Design review of a minibinder against a phasin domain-containing protein

The site on this phasin domain-containing protein from Natronoarchaeaceae posed a problem of fit along an extended, mostly helical surface. Aromatic and aliphatic side chains lay among small alanines and scattered polar groups, so a binder had to cover uneven, nonpolar ground while accommodating its polar interruptions.

Target sequence: MSNQNPIQTAFDFQRTVLESSQRMTRSTVDAQQTAMSAFVDSMATVEELGEQNASMTQDAIHSYFDAVEEMTPEGSEMDFTEARELVDEQFDAYGEISDEAWASIHETLDEANATFEEASNEYVAAVDDGFDAYLDIHEEVESSAVEMAEEMESTAEEIDVSAP

The starting design, an 89-residue minibinder that met the target with two helices: AKFIFDDNVDILKKLIDFLKSRIDALKKRKSSGSGSGSDAIEKLEKLMQKVIDKLEELLEPEIQMNQLLNFVDDLFDDFFDDDDDDDDD

Backbone model:
Amino acid sequence: MSNQNPIQTAFDFQRTVLESSQRMTRSTVDAQQTAMSAFVDSMATVEELGEQNASMTQDAIHSYFDAVEEMTPEGSEMDFTEARELVDEQFDAYGEISDEAWASIHETLDEANATFEEASNEYVAAVDDGFDAYLDIHEEVESSAVEMAEEMESTAEEIDVSAP
Amino acid sequence: AKFIFDDNVDILKKLIDFLKSRIDALKKRKSSGSGSGSDAIEKLEKLMQKVIDKLEELLEPEIQMNQLLNFVDDLFDDFFDDDDDDDDD
């Protein structure tokens, strides 16, 4: 590999850096799009876990009432019906608020994801066009610089041969 | 039981903090970028703020459910503790 013009070597390195930057930009946007979509999708899991936790908690509260009723002495008219109804009403109210808020969150996140994908795709296209145009200019500058260096070497050799 | 709704509040607060961090990053890009994609960034800021607002609306019901669970736990703790008689014979 050996006999490369130092100017050519510098331009080759610069081109490699530019092309690597272009690929890195594409990869970064792809990763951001994937991460955004994964975040949006994961919100359904967060909602589902919250719903499962609420259902399990409601069942656990009724099991506490069941246990207390089993331990209550015979002849006692301890009645937890109103307490159970109040608990159920609170869980129903929570469920209604939660369902409505999560539906709005899902719709809004879907719109945000679509907006982000469209904008980032446009950004990548513009960046790609800019890099491609710059790399074309970089090649032309390289060619001119290499030709100029070769002419300077030829001129120096002519002077050296011609004597003072 | 109490543990479950405390975890939900923590998860919601972490999501809210995460989204606020993303909004701050969008505002920084808008200030630096000057123009290109500005409408999309502004739309994203508004949409993410709407999500934050809805998550914050969920915090109060979660806290209220946690208070209900604390009340229920205290009620049953008092009931079961009344079986301990302190008679010294």

All structures and binding outcomes here were computed predictions, and none came from an experiment. A script chose the substitutions, making each variant from the best binder so far, called the incumbent.

Variant 1. Ala1Leu replaced the binder's first residue, in a loop that only grazed target Thr57. With it in place, the binder appeared to match the incumbent in predicted binding. Leucine reached target Ala60, but a contact at the chain's end probably counted for little, and it was not kept.

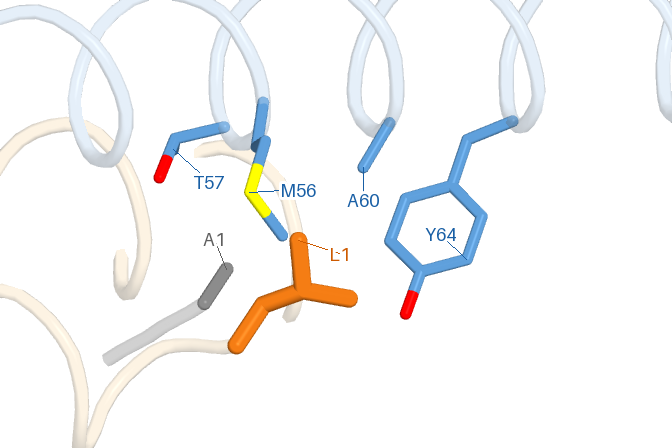
Ala1Leu near target Thr57, Ala60 and Tyr64, with the old side chain gray, the new one orange and target residues blue. In every panel, a dashed line is a polar contact in that particular model; the description keeps to bonds found in a majority of the models.

Variant 2. Leu44Ile + Phe80Leu altered two residues of the binder's second helix, which had rested respectively on target Ala112, Thr115 and Phe116 and on target Met71. Computationally, this binder bound comparably to the incumbent, which stayed. Ile44 gave up Ala112 and Leu80 had no lasting contact, suggesting some slack at both positions.

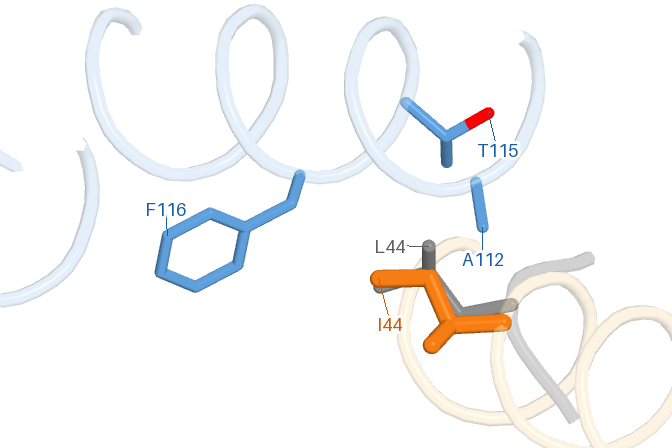
Leu44Ile beside target Ala112, Thr115 and Phe116.

Variant 3. Ala40Leu enlarged a second-helix residue that brushed target Thr115 and Ala119. Relative to the incumbent, it was predicted to bind about the same and was set aside. Leucine met target Glu118, Ala119 and Glu122, an acidic patch that may have offered little reward for a nonpolar group.

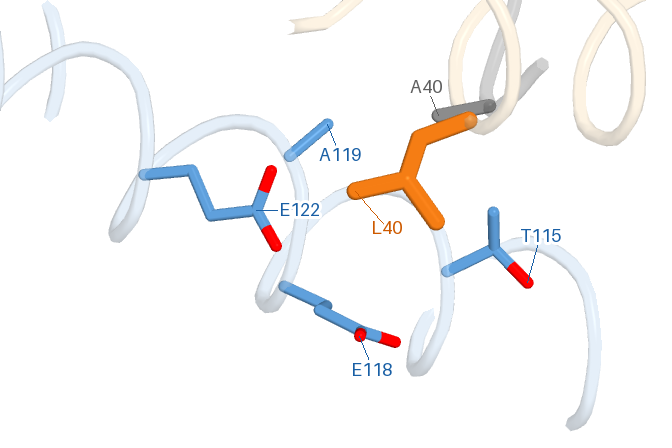
Ala40Leu with target Thr115, Glu118, Ala119 and Glu122.

Variant 4. Ile4Phe + Leu47Ala changed a first-helix residue lying against target Asn53 and a second-helix residue covering target Thr108, Glu111 and Ala112. The prediction for this pair was looser binding, and it was discarded. Phe4 still met Asn53, but Ala47 scarcely reached the target. Binder Lys43 lost its salt bridge to Glu111 and binder Leu44 left target Thr115, although binder Phe80 gained target Val68. Lost packing at position 47 was a plausible cause, but the bulkier Phe4 could not be excluded.

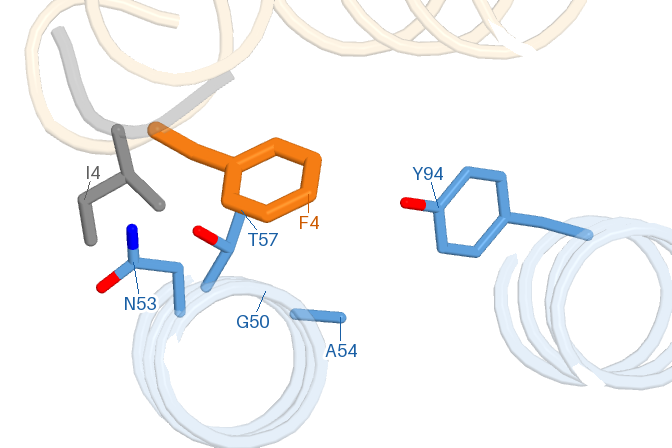
Ile4Phe near target Asn53, Ala54, Thr57 and Tyr94.

Variant 5. Leu47Glu put an acid in place of that same leucine over target Thr108, Glu111 and Ala112. With it, the modelled binder appeared to equal the incumbent, which was retained. Glu47 packed against Glu111 and Ala112 and hydrogen-bonded to target Thr115. That may have offset the like charge of Glu111 and the loss of binder Lys43's salt bridge.

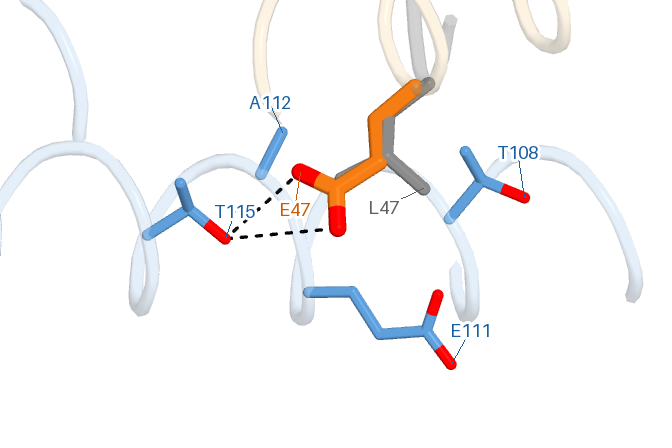
Leu47Glu among target Thr108, Glu111, Ala112 and Thr115.

Variant 6. Pro61Ala replaced a second-helix residue that leaned on target Ile97. Computationally, the binder carrying it bound favorably compared with the incumbent and took its place. Ala61 lay against target Tyr94 instead. Proline lacks the amide hydrogen needed for a helical hydrogen bond, so alanine may have let a more regular helix settle against the tyrosine.

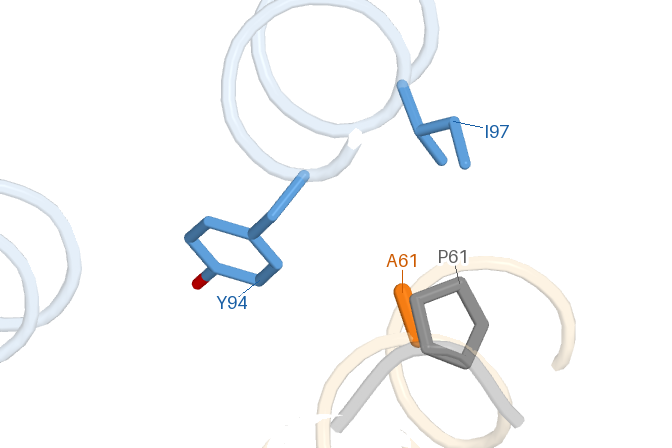
Pro61Ala beside target Tyr94 and Ile97.

Variant 7. Leu15Ala + Met48Phe shortened a first-helix residue then touching target Met43 and Val46, and put a ring at a second-helix position with no persistent contact. Relative to the incumbent, the pair was predicted to bind better, and both were carried forward. Ala15 sat against target Phe39 and Met43, Phe48 reached target Met36 and Ala112, and binder Ile11 gained target Val46. The ring may have filled a nonpolar gap while alanine let the first helix reseat, but neither substitution was tested alone.

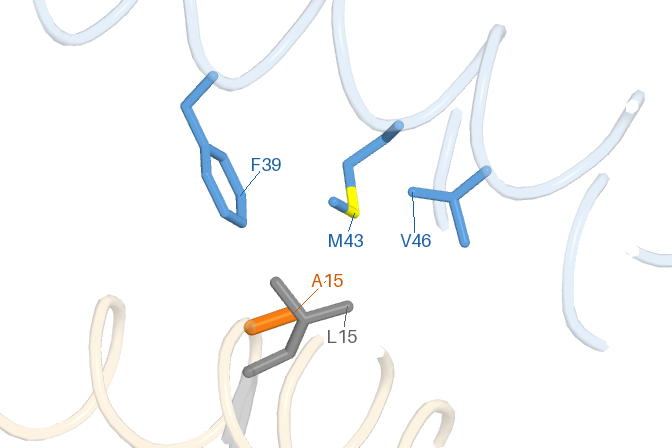
Leu15Ala with target Phe39, Met43 and Val46.

Variant 8. Leu47Lys placed a positive charge where leucine covered target Thr108, Glu111 and Ala112. For this substitution, computed binding was much like the incumbent's, and it was not adopted. Lysine kept all three contacts and formed a salt bridge with Glu111, while binder Lys43 lost both that bridge and target Thr115. One ion pair seemed simply to have replaced another.

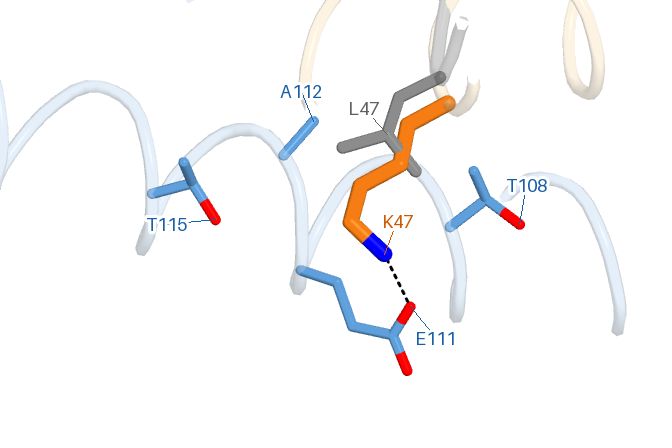
Leu47Lys among target Thr108, Glu111, Ala112 and Thr115.

Variant 9. Glu57Gln neutralized a second-helix residue with no regular target partner. With it in place, predicted binding matched that of the incumbent, which stood. Glutamine found no partner either, suggesting that this charge mattered little. Binder Lys43 slipped off target Thr115 at no evident cost.

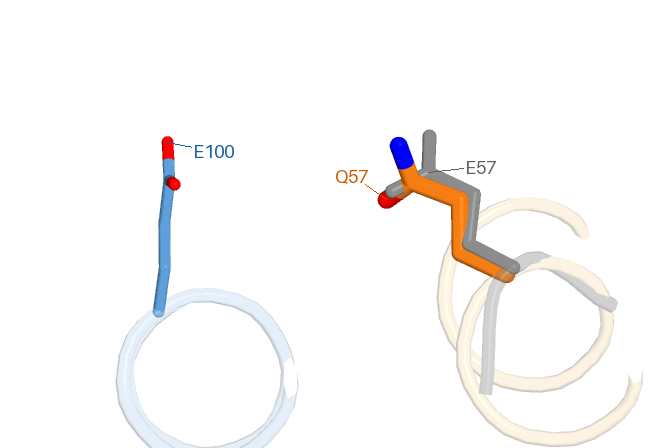
Glu57Gln with target Glu100.

Variant 10. Phe79Ala removed a ring that rested on target Val68, late in the binder's second helix. Computationally, the variant bound comparably to the incumbent and was not kept. Alanine touched target Met78 instead, so this end of the helix could apparently do without the ring.

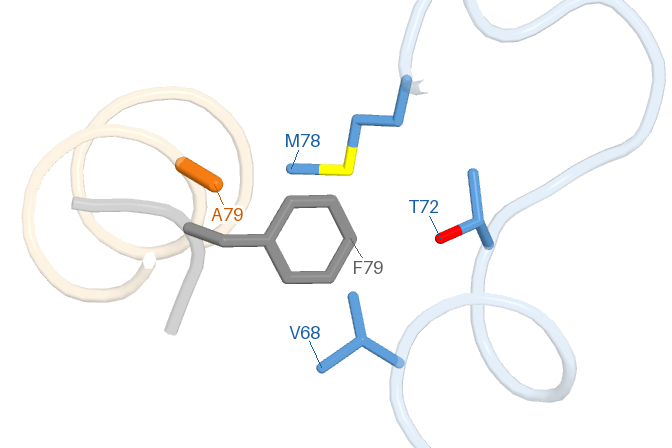
Phe79Ala near target Val68, Thr72 and Met78.

Variant 11. Ala1Leu returned, now on a binder whose terminal alanine had no stable contact. Relative to the incumbent, expected binding was about the same, and alanine stayed. Leucine found target Tyr64 this time, and the change of partner suggested a mobile terminus with little anchoring value.

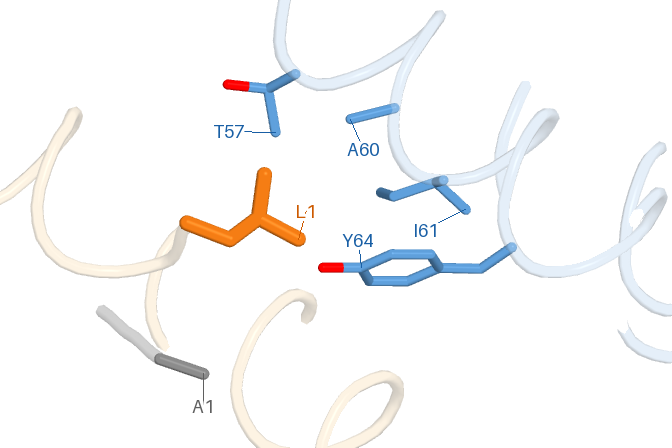
Ala1Leu near target Thr57, Ala60, Ile61 and Tyr64, with the old binder laid onto the new pose.

Variant 12. Lys46Asp reversed a second-helix charge that stood clear of the target. The prediction here was binding just like the incumbent's, and lysine remained. Aspartate also made no sustained contact, which probably explained the indifference to charge.

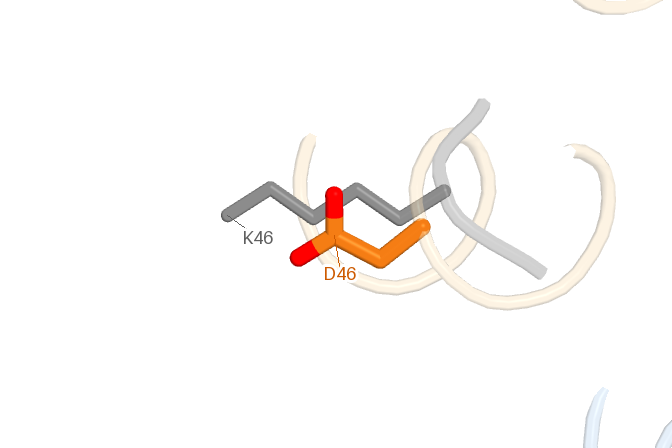
Lys46Asp, with no target residue close enough to draw.

Variant 13. Asp81Gly stripped the side chain from a binder loop residue that did not engage the target. With glycine in place, the modelled binder appeared level with the incumbent, which was kept. Glycine was equally unengaged. Binder Asn8 lost a hydrogen bond to target Asn53, a distant change that the local contacts did not explain.

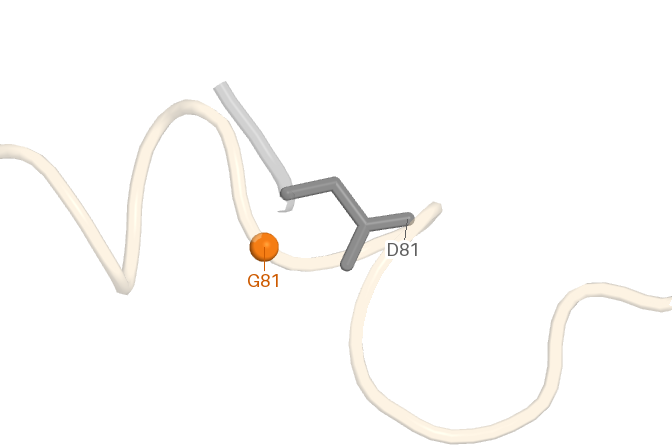
Asp81Gly, with no target residue within drawing range.

Variant 14. Leu47Lys + Glu62Asn changed the leucine over target Thr108, Glu111 and Ala112 and a second-helix glutamate that touched and hydrogen-bonded to target Tyr94. Computationally, the pair bound on a par with the incumbent and was dropped. Asn62 preserved both interactions, implying that the charge was unnecessary. Lys47 kept leucine's contacts and again took the salt bridge from binder Lys43, which also left target Thr115. Binder Asn8 lost its hydrogen bond.

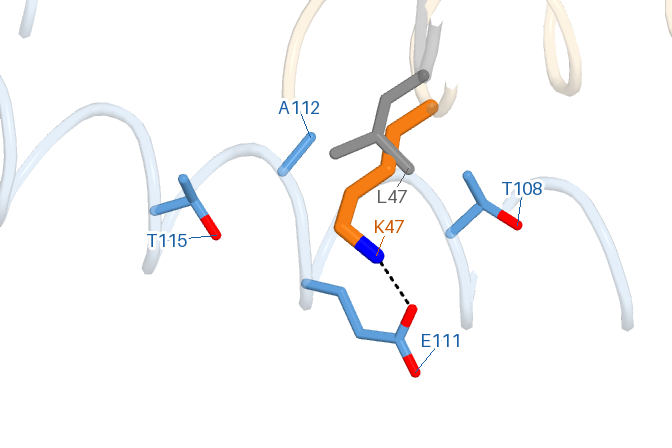
Leu47Lys beside target Thr108, Glu111, Ala112 and Thr115.

Variant 15. Asp17Ala removed a first-helix acid with no consistent target contact. Relative to the incumbent, it was predicted to bind similarly and was not retained. Alanine stayed off the interface, and binder Asn8 again lost its bond to target Asn53. Any gain in helix stability apparently did not carry over to the interface.

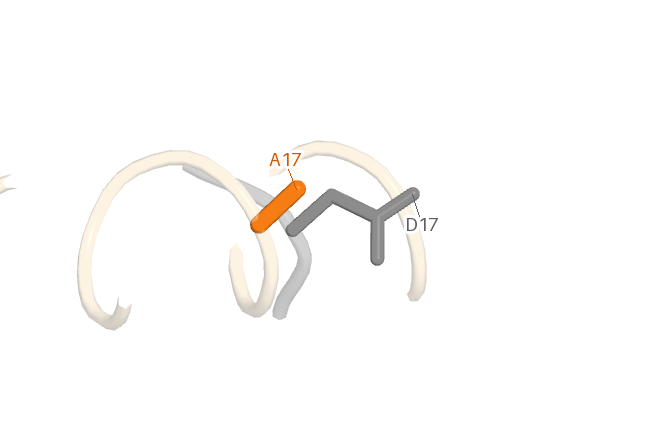
Asp17Ala, with no target residue near enough to show.

Variant 16. Arg29Ala + Ile41Ala trimmed a first-helix arginine that skimmed target Gln32 and Tyr123 and a second-helix isoleucine with no firm contact. For this pair, computed binding resembled that of the incumbent, which remained. Neither alanine engaged the target, so there had probably been little to lose.

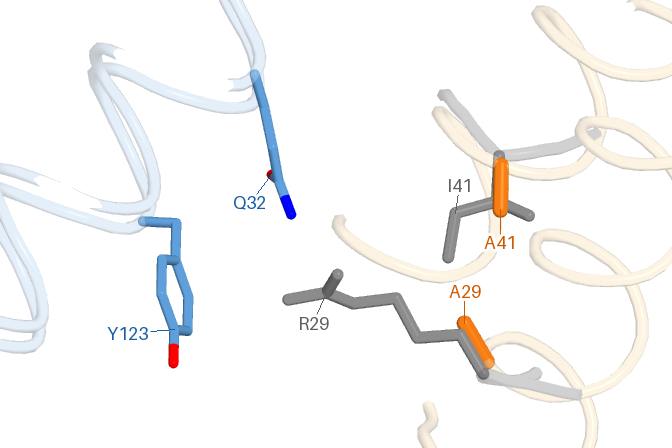
Arg29Ala + Ile41Ala with target Gln32 and Tyr123.

Variant 17. Ile4Val shortened the first-helix residue lying against target Asn53. With valine in place, the binder was predicted to match the incumbent and did not replace it. The smaller branched side chain still reached Asn53, which seemed sufficient even though binder Asn8 lost its hydrogen bond there.

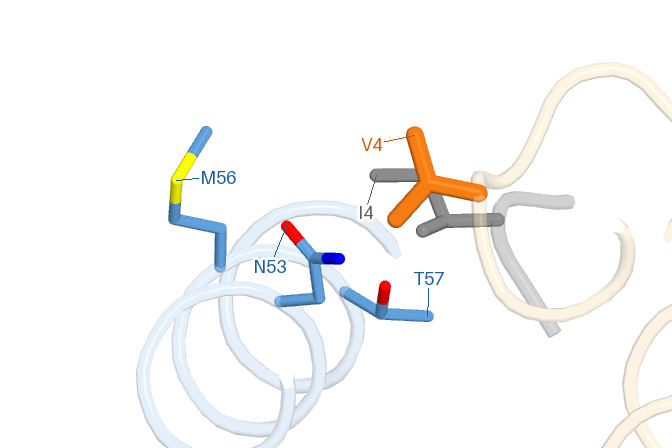
Ile4Val near target Asn53, Met56 and Thr57.

Variant 18. Leu47Phe + Lys54Leu changed two second-helix residues, the first over target Thr108, Glu111 and Ala112 and the second against target Ser104 and Ile105. Computationally, this binder bound comparably to the incumbent and was set aside. Both new side chains kept the old partners, while binder Lys43 lost its salt bridge and its contact with target Thr115. The added hydrophobic character apparently covered little new ground.

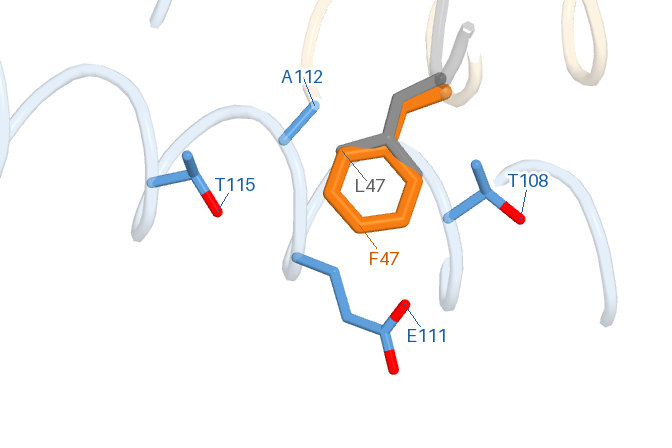
Leu47Phe among target Thr108, Glu111, Ala112 and Thr115.

The best design overall was variant 7, carrying Leu15Ala + Met48Phe + Pro61Ala. It was predicted to bind better than the starting design, and its interface was modelled with confidence.

Final sequence: AKFIFDDNVDILKKAIDFLKSRIDALKKRKSSGSGSGSDAIEKLEKLFQKVIDKLEELLEAEIQMNQLLNFVDDLFDDFFDDDDDDDDD

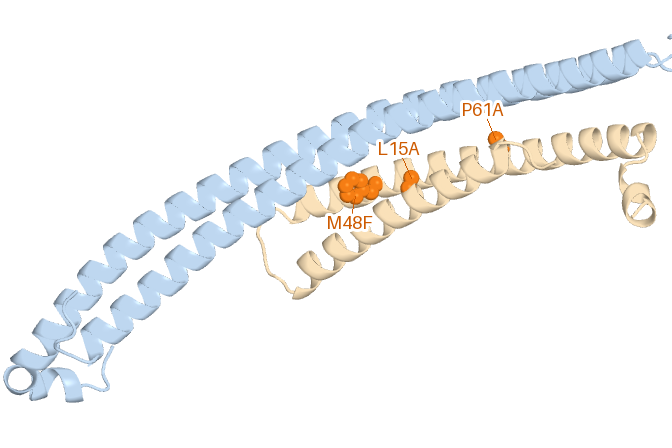
The final complex, with the target pale blue, the binder pale orange and the side chains of Leu15Ala + Met48Phe + Pro61Ala as orange spheres.

The predictions favored a long, largely nonpolar binder face with side chains sized to the target. On the first helix, binder Phe5 met target Ala54, Thr57, Phe91 and Tyr94, while binder Ala15, Phe18 and Leu19 gathered around target Phe39. On the second, binder Leu44, Val51, Leu55 and Leu58 followed the target from Phe116 to Ser98. Binder Met65 and Leu68 covered target Phe91, and binder Leu69, Val72 and Phe76 ran from target Thr57 to Val68. Most of these positions were never varied, so their roles rested on modelled contacts alone.

The clearest preferences were for alanine over proline at binder position 61, and for alanine at 15 together with phenylalanine at 48. Position 47 accepted leucine, glutamate, lysine or phenylalanine, all long enough to reach the target, and position 62 accepted either of the hydrogen-bonding side chains tried opposite target Tyr94. The combination to avoid was a ring at position 4 with alanine at 47. The predictions gave no reward for extra leucines at the margins or for charge changes away from the interface, and they tolerated losing the salt bridge to target Glu111 or the hydrogen bond to target Asn53.